# An antibody Fv against a bacterial pleckstrin homology domain-containing protein

The starting design is an antibody Fv that sits on helices, loops and a strand of its target, a bacterial pleckstrin homology domain-containing protein. Every structure and outcome here is a computed prediction, and none is a laboratory measurement.

Target: MGLLDSLLGNASEVNLEELADELGPILADNEELHLAYKLIRDMFVFTNKRLILIDKQGLTGKKVSYHSIPYKAITHFEVETAGRFDMDSELKLWISGQDKPLVKELKKGTDVVGIQKTIANFML

Starting design: VH: EVQLVESGGGLVQPGGSLRLSCAASGFTFVIYYMHWVRQAPGKGLEWVASIIPIIDSTSYADSVKGRFTISADTSKNTAYLQMNSLRAEDTAVYYCARAVAPWKKGKGFVYFIDYWGQGTLVTVSS VL: DIQMTQSPSSLSASVGDRVTITCRASQSIGNRLAWYQQKPGKAPKLLIYSASTLQSGVPSRFSGSRSGTDFTLTISSLQPEDFATYYCQQGSFSTMRMTFGQGTKVEIK

Co-folded model of the target and the binder:
């Protein structure tokens, strides 16, 4: 059972070595892994080339989506929270060429400040 | 062309403080793991501290924990090492270093330093 | 922490000799090992990463190999510019920590 298989459950610290080994086959040659954030059903993976959103889908979470987003395609983002970033939050990412934003729920315990800083630094 | 330029080394008395700087250029500073590695005269390489500038996450060798602080100013593409309560055994050349973890087909990932600065000498002596 | 035991601590060799340096990890690290060359008064220079991948610009006389937790740097025919100190290194993303071997000084016989 690898790290990607354990995306169901509470947010936890990501073991980057395990993630690197599991994602290697879908990475370009010489693509560099920089940061990852694990959520309940989702993971945000930041490389030197792209943001990869990994999302377990369906009732059992057995179907997995890998959404590769070039940083230049992110036009803006929004985080909405109940007054504090250590509470539940909602992230919206607007991607060039798409009318509706990607919406991700960030449960209590998620590093919402870190995710915002990371997106901003890669985007800008 | 990746460049790392250390500065701020010098002679300091035991118990004193010194701040080292590492000016980075030629790459997107904020997304790279940065390290300080030191080498005492005639000795081997010793890792000192690490930072991920984008989220300000840090790690320290046990020998310096509580005395040294690594930091970064992303607006200046510069990493810093604040060294307090200096001891004679802290005498060394201090290198700034950039680390990467590329994926290689058939090999996997490795976390290693691909670029080093020239080093700056810190001498702790009465 | 993962310990890296490097041997020998020094060796003497002549130009043209085959030189072998070894490094042992205290636990499995896969291919997550790099080799550096350092000449006196200079910063270290990356030679090999991923145990056996030669860095761009490094002469083909350098090679690396792995057998379990044992790693070998080989210089097939030693040149005058190869007299230096060599270090192995492993690092961890998760902890952001690194460990270097003690170094091997290659000297003129």
């Amino acid at each position: 059972m690898g790290l990607l298989d354990s995306l169901l459950g509470n947010a936890s610290e990501v073991n980057l070595e395990e993630l690197a080994d599991e994602l290697g086959p879908i990475l370009a040659d010489n693509e560099e892994l920089h940061l990852a954030y694990k959520l309940i059903r989702d993971m945000f993976v930041f490389t030197n080339k792209r943001l990869i959103l990994i999302d377990k889908q369906g009732l059992t979470g057995k179907k997995v989506s890998y959404h590769s987003i070039p940083y230049k395609a992110i036009t803006h983002f929004e985080v909405e929270t109940a007054g504090r970033f250590d509470m539940d939050s909602e992230l919206k990412l607007w991607i060039s060429g798409q009318d509706k934003p990607l919406v991700k729920e960030l449960k209590k315990g998620t590093d919402v400040v870190g995710i915002q800083k990371t997106i901003a630094n890669f985007m800008l | 062309e990746v460049q790392l330029v250390e500065s701020g080394g010098g002679l300091v008395q035991p118990g004193g403080s010194l701040r080292l700087s590492c000016a980075a250029s030629g790459f997107t500073f904020v997304i790279y793991y940065m390290h300080w590695v030191r080498q005492a005269p005639g000795k081997g390489l010793e890792w000192v501290a690490s930072i991920i500038p984008i989220i300000d996450s840090t790690s320290y060798a046990d020998s310096v924990k509580g005395r040294f602080t690594i930091s970064a100013d992303t607006s200046k593409n510069t990493a810093y090492l604040q060294m307090n309560s200096l001891r004679a055994e802290d005498t060394a050349v201090y290198y700034c270093a950039r680390a990467v973890a590329p994926w290689k087909k058939g090999k996997g990932f490795v976390y290693f330093i691909d670029y080093w600065g020239q080093g700056t000498l810190v001498t702790v002596s009465s | 922490d993962i310990q890296m035991t490097q041997s020998p601590s020094s060796l003497s060799a002549s130009v043209g000799d085959r030189v072998t340096i070894t490094c042992r990890a205290s636990q499995s690290i896969g291919n997550r090992l790099a080799w550096y060359q350092q000449k006196p008064g200079k910063a270290p220079k990356l030679l090999i990463y991923s145990a056996s991948t030669l860095q761009s610009g490094v002469p083909s006389r350098f090679s690396g190999s792995r057998s379990g937790t044992d790693f070998t740097l080989t210089i097939s025919s030693l040149q005058p510019e190869d007299f230096a100190t060599y270090y192995c290194q492993q690092g961890s993303f998760s902890t952001m920590r690194m460990t270097f071997g003690q170094g091997t000084k290659v000297e003129i016989k």

Numbering is sequential along each chain. Binder residues are marked heavy or light, and unmarked residues belong to the target. In CDR-H3, heavy W103 rests on G24 and L27 and pairs its backbone with N30 and E31, heavy F109 covers A20 and L27, and heavy K104 forms a salt bridge with D29. CDR-H1 and CDR-H2 meet H34, L35 and the helix bearing N121, while the light chain gathers around E17. Each variant is made from, and compared with, the incumbent, the best design so far.

1. Is the heavy W103R/heavy F109K/light F93R variant predicted to be the better binder? No, it is predicted to be far worse. The original aromatic rings lie against L16, A20, G24 and L27, and the variant cannot be placed reliably. Positive charges probably suit this nonpolar surface poorly, though no single change can be blamed.

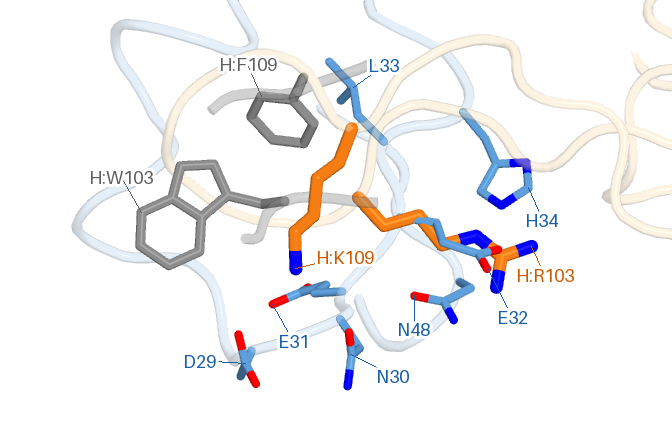
Heavy W103R/F109K laid onto the earlier pose near target D29 to H34, with old side chains gray, new ones orange and target residues blue. The close-ups each come from a single predicted structure, whose polar contacts are dashed; the description keeps to bonds found in a majority of the models.

2. What happens to binding in the heavy F109V variant? It likely goes up, and this becomes the incumbent. Valine keeps A20, gives up L27 and touches E17, while light S92 loses its hydrogen bond to E17. A smaller nonpolar side chain seems to fit, but these contacts do not explain the gain.

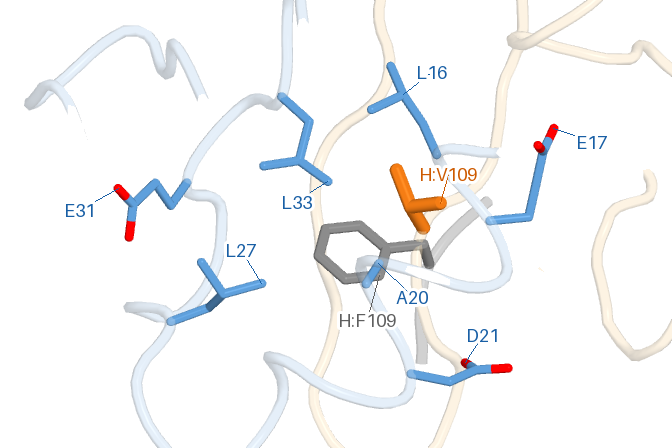
Heavy F109V beside target E17, A20 and L27.

3. Could you say whether heavy I54V/heavy K104Q/light Q55E is favourable for binding? It is predicted to be unfavourable. Heavy Q104 loses the salt bridge to D29 and the hydrogen bond to N30. Heavy V54 keeps T118 but trades L35 and K117 for N121, and light position 55 has no lasting contact either way. The lost charge pair may matter, but its effect is not isolated.

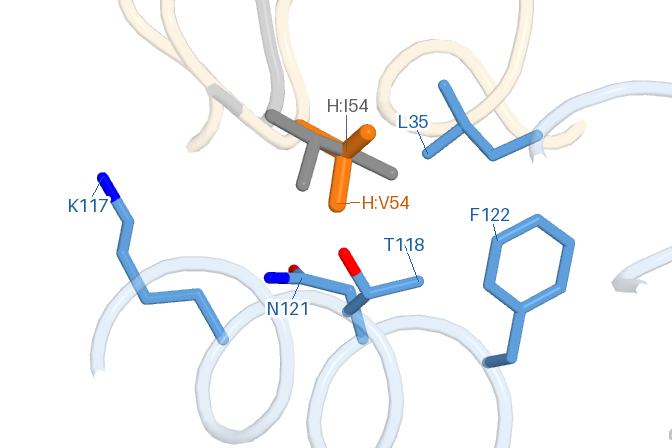
Heavy I54V beside target L35, K117, T118 and N121.

4. Would heavy P102R/W103F/V109F hurt the binder's grip? No, it is predicted to improve it, and all three changes carry forward. Heavy R102 keeps proline's contact with N30 and adds a salt bridge to E32. Heavy F103 lets go of D29 but retains G24, L27, A28 and the backbone pairing. The restored heavy F109 exchanges E17 for L27 and L33. Elsewhere, heavy K105 reaches D29 and light S92 regains its bond to E17. Matching basic residues to the acidic loop and rings to the leucines plausibly helps, with the credit belonging to the set.

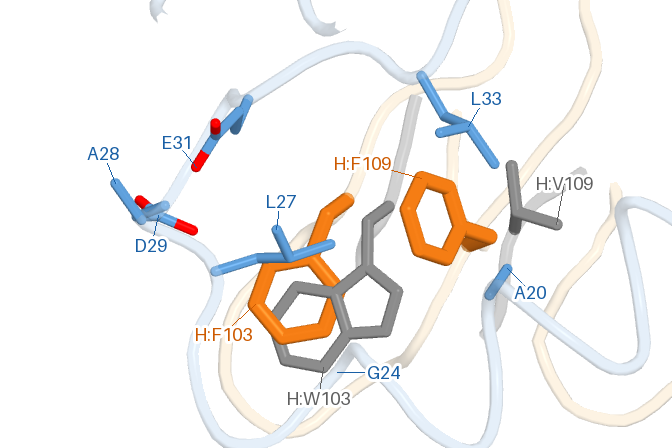
Heavy W103F/V109F beside target A20, G24, L27 and L33.

5. Is heavy Y33S/I52L/K104Q predicted to bind better than the incumbent? No, it comes out comparable and is not kept. Heavy S33 loses tyrosine's hydrogen bond to the H34 backbone, heavy L52 only brushes L35 where isoleucine rests against it, and heavy Q104 holds N30 without the D29 salt bridge. Neither lost polar contact appears essential in this setting.

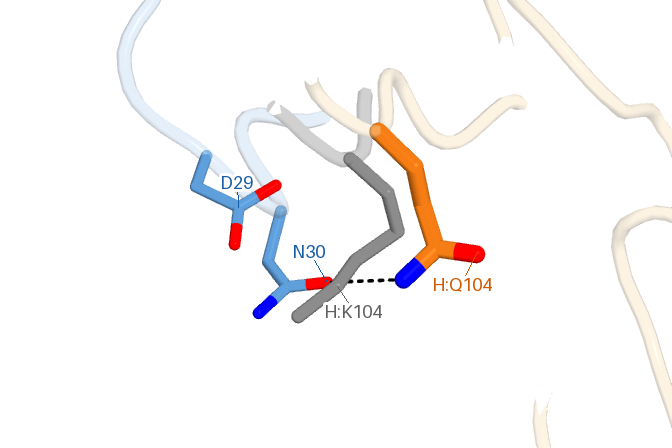
Heavy K104Q beside target D29 and N30.

6. What happens to binding with heavy V100K/heavy A101W/light F93V? It likely falls sharply, and no dependable pose emerges. In the incumbent, heavy V100 touches E32, heavy A101 pairs its backbone with L33, and light F93 lies against L16, E17 and L33. A bulky tryptophan may crowd the backbone pairing, although the other changes could contribute.

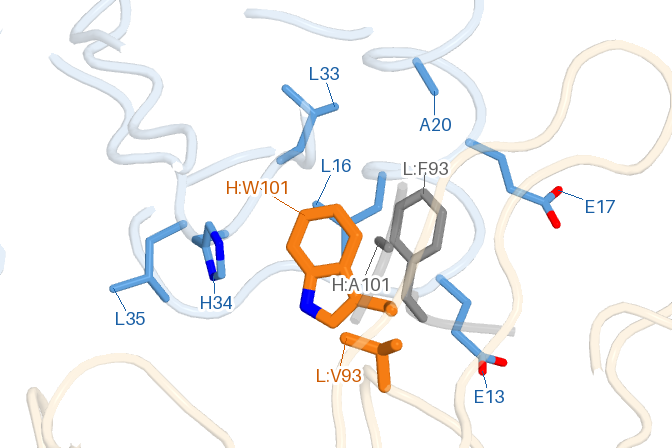
Heavy A101W/light F93V near target L16, L33 and H34.

7. Is heavy V100N/R102S/F103E a favourable set of changes? No, it is predicted to be strongly unfavourable, leaving the binder's placement uncertain. The changes remove the valine against E32, the arginine that pairs with it and the ring on G24, L27 and A28. Glutamate probably suits that nonpolar patch badly, especially with acidic D29 and E31 nearby.

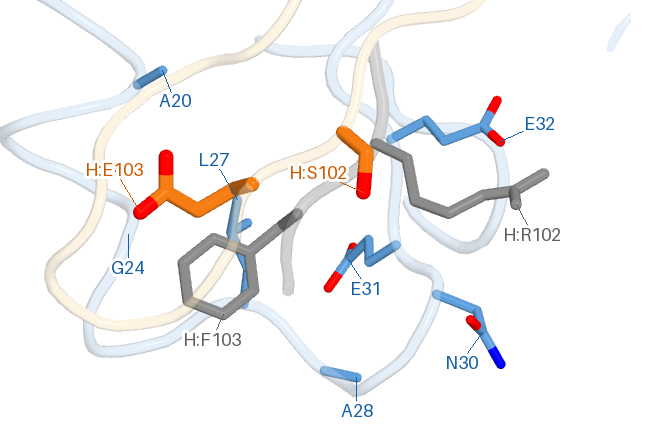
Heavy R102S/F103E near target G24, L27, E31 and E32.

8. Would light F93G weaken the grip on the target? No, predicted binding holds steady, and the incumbent stays. Glycine gives up the ring's packing against L16, E17 and L33 and makes a backbone hydrogen bond to E17. Since this change comes alone, it suggests the ring is dispensable, perhaps because the backbone bond compensates.

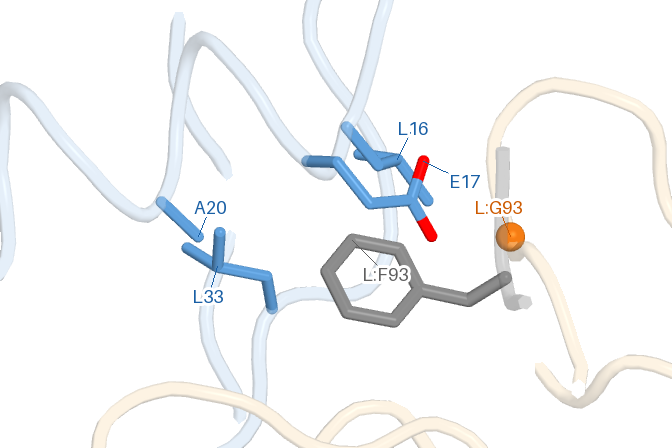
Light F93G beside target L16, E17 and L33.

9. Is the heavy F103L variant predicted to be the better binder? No, it is predicted to be far worse. Leucine keeps L27 but moves from G24 and A28 to A20 and L23. The backbone bonds to N30 and E31 disappear and the binder shifts. Being nonpolar is apparently insufficient here, and a broad, flat ring may be what seats the loop.

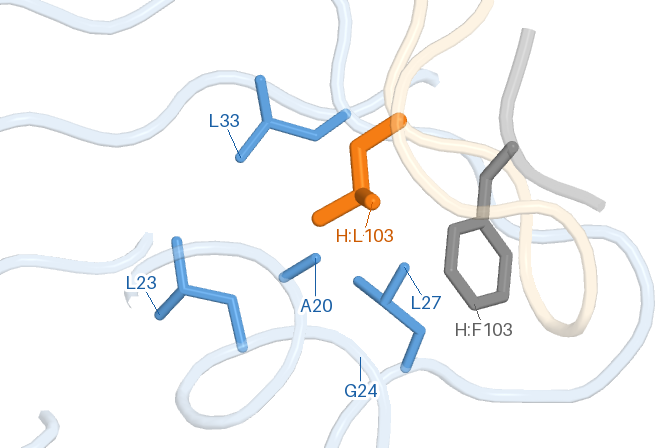
Heavy F103L near target A20, L23 and L27, with the old binder laid onto the new pose.

10. What happens to binding with heavy Y32W/R102G/F109L? It likely drops steeply, and the variant finds no convincing position. The replaced residues supply packing on H34, the E32 salt bridge, and cover for A20, L27 and L33, respectively. Glycine may loosen CDR-H3 or tryptophan may crowd H34, but the causes cannot be separated.

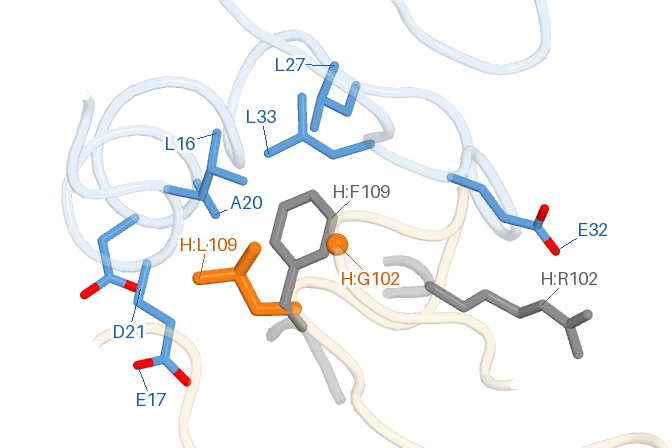
Heavy R102G/F109L laid onto the earlier pose near target A20, L27, E32 and L33.

11. Could you say whether heavy V30A/heavy I54V/light S92H favours binding? Yes, it is predicted to, and it becomes the incumbent. Heavy A30 withdraws from N121, heavy V54 keeps K117 but leaves L35 and T118, and light H92 rests against E17 in place of serine's hydrogen bond. Meanwhile, heavy I31 gains packing on N121 and heavy Y33 on H34, so smaller side chains may let their neighbours settle. Heavy I54V also appears in the unfavourable third variant, so it earns no credit alone.

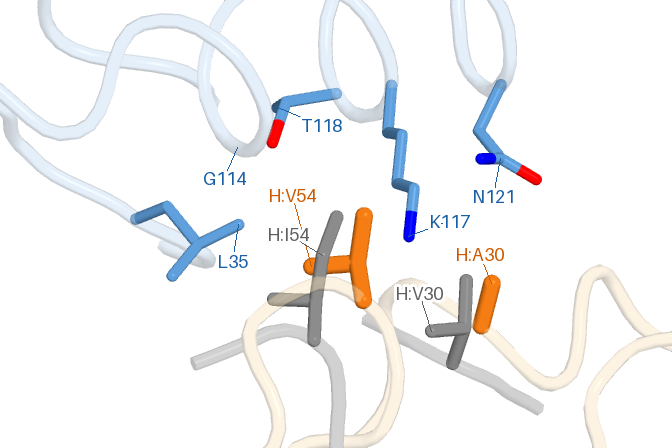
Heavy V30A/I54V beside target L35, K117, T118 and N121.

12. Would heavy Y32S/Y33D/V54A hurt the binder's grip? Yes, it is predicted to weaken it greatly. Both tyrosines' packing on H34 largely vanishes, as does the bond to its backbone, and heavy A54 scarcely reaches K117. The binder shifts, with heavy D114 close to the similarly charged E32. Stripping this much surface probably leaves the heavy chain poorly supported.

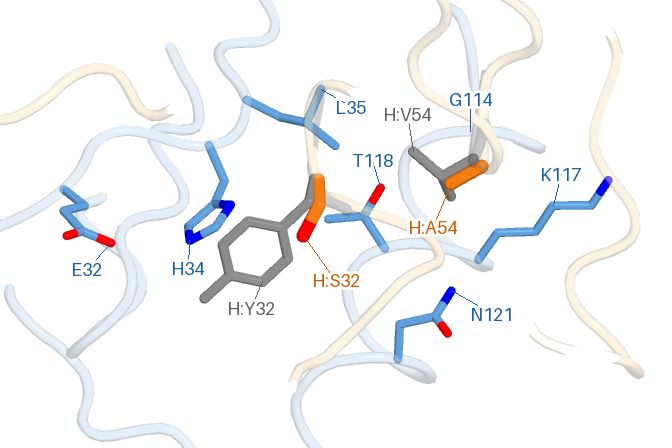
Heavy Y32S/V54A near target E32, H34 and K117.

13. Is heavy Y33I/heavy F103L/light S94T predicted to bind better? No, it is predicted to be far worse. Heavy I33 loses hold of H34, light T94 touches L16, and light positions 93 and 94 lose their backbone bonds to E17. Heavy L103 keeps its backbone pairing this time but again loses A28. The leucine is a reasonable suspect given its effect alone, though the other losses may add to it.

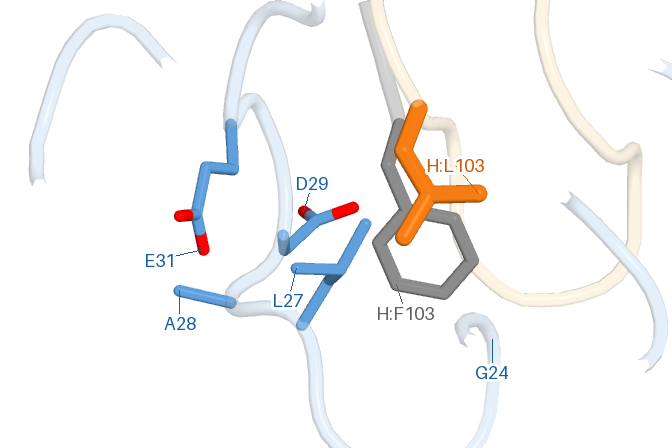
Heavy F103L beside target G24, L27 and A28.

14. What happens to binding in the heavy R102A variant? It likely stays put, and the incumbent keeps its arginine. Alanine loses the salt bridge and only grazes E31 and E32. New hydrogen bonds from heavy Y32 to E32 and light Y49 to N30 may compensate. The salt bridge therefore seems optional, a caution against crediting it for the fourth variant's gain.

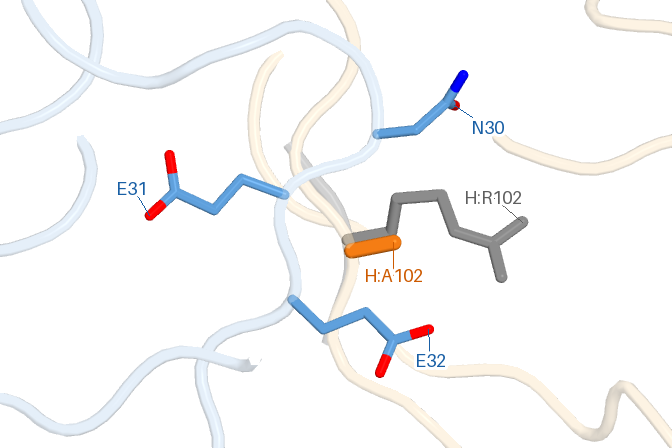
Heavy R102A beside target N30, E31 and E32.

15. Is heavy T28V/I55P/F109I favourable for binding? No, it is predicted to be strongly unfavourable. Heavy V28 nearly loses N121, heavy P55 keeps L35 but loses Y37, and heavy I109 still covers A20 and L33. Heavy Y33's packing on H34 and light F93's backbone bond to E17 also go, although heavy I31 and light H92 gain contacts with those same residues. Proline may distort CDR-H2, but these modest differences do not explain so large a drop.

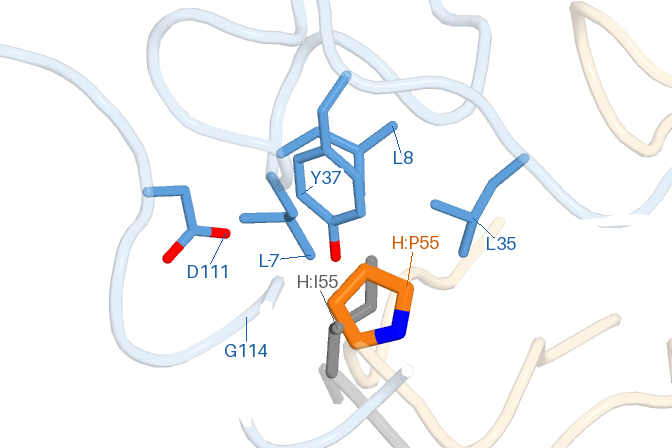
Heavy I55P beside target L35 and Y37.

The best design is the eleventh variant, predicted to bind far better than the start and modelled with a confident interface. It carries heavy V30A/I54V/P102R/W103F and light S92H, with heavy position 109 back at its original phenylalanine.

Final design: VH: EVQLVESGGGLVQPGGSLRLSCAASGFTFAIYYMHWVRQAPGKGLEWVASIIPVIDSTSYADSVKGRFTISADTSKNTAYLQMNSLRAEDTAVYYCARAVARFKKGKGFVYFIDYWGQGTLVTVSS VL: DIQMTQSPSSLSASVGDRVTITCRASQSIGNRLAWYQQKPGKAPKLLIYSASTLQSGVPSRFSGSRSGTDFTLTISSLQPEDFATYYCQQGHFSTMRMTFGQGTKVEIK

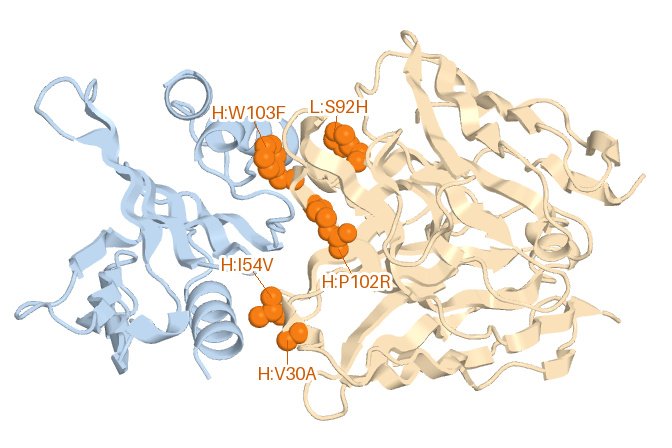
The final complex, with the target pale blue, the binder pale orange and side chains that differ from the start as orange spheres.

The predictions favour, most clearly, an aromatic ring at heavy 103 over G24, L27 and A28, in a CDR-H3 whose backbone pairs with N30, E31 and L33. Heavy 109 suits a nonpolar side chain against A20, either valine or phenylalanine depending on its neighbours, although leucine and isoleucine appear there only in much poorer combinations. The favoured design also keeps heavy Y32 and Y33 on H34, heavy I31 on N121 and F122, heavy I55 on L35 and Y37, and the CDR-L3 backbone bonded to E17.

Basic residues at heavy 102 and 104 complement E32 and D29, yet each salt bridge can be lost in some setting without a predicted cost, as can the rings of light F93 and heavy Y33. The predictions argue directly against leucine at heavy 103. Less directly, because those changes come in groups, they argue against charges on the nonpolar patch, bulk at heavy 101, proline at heavy 55 and removing both CDR-H1 tyrosines together.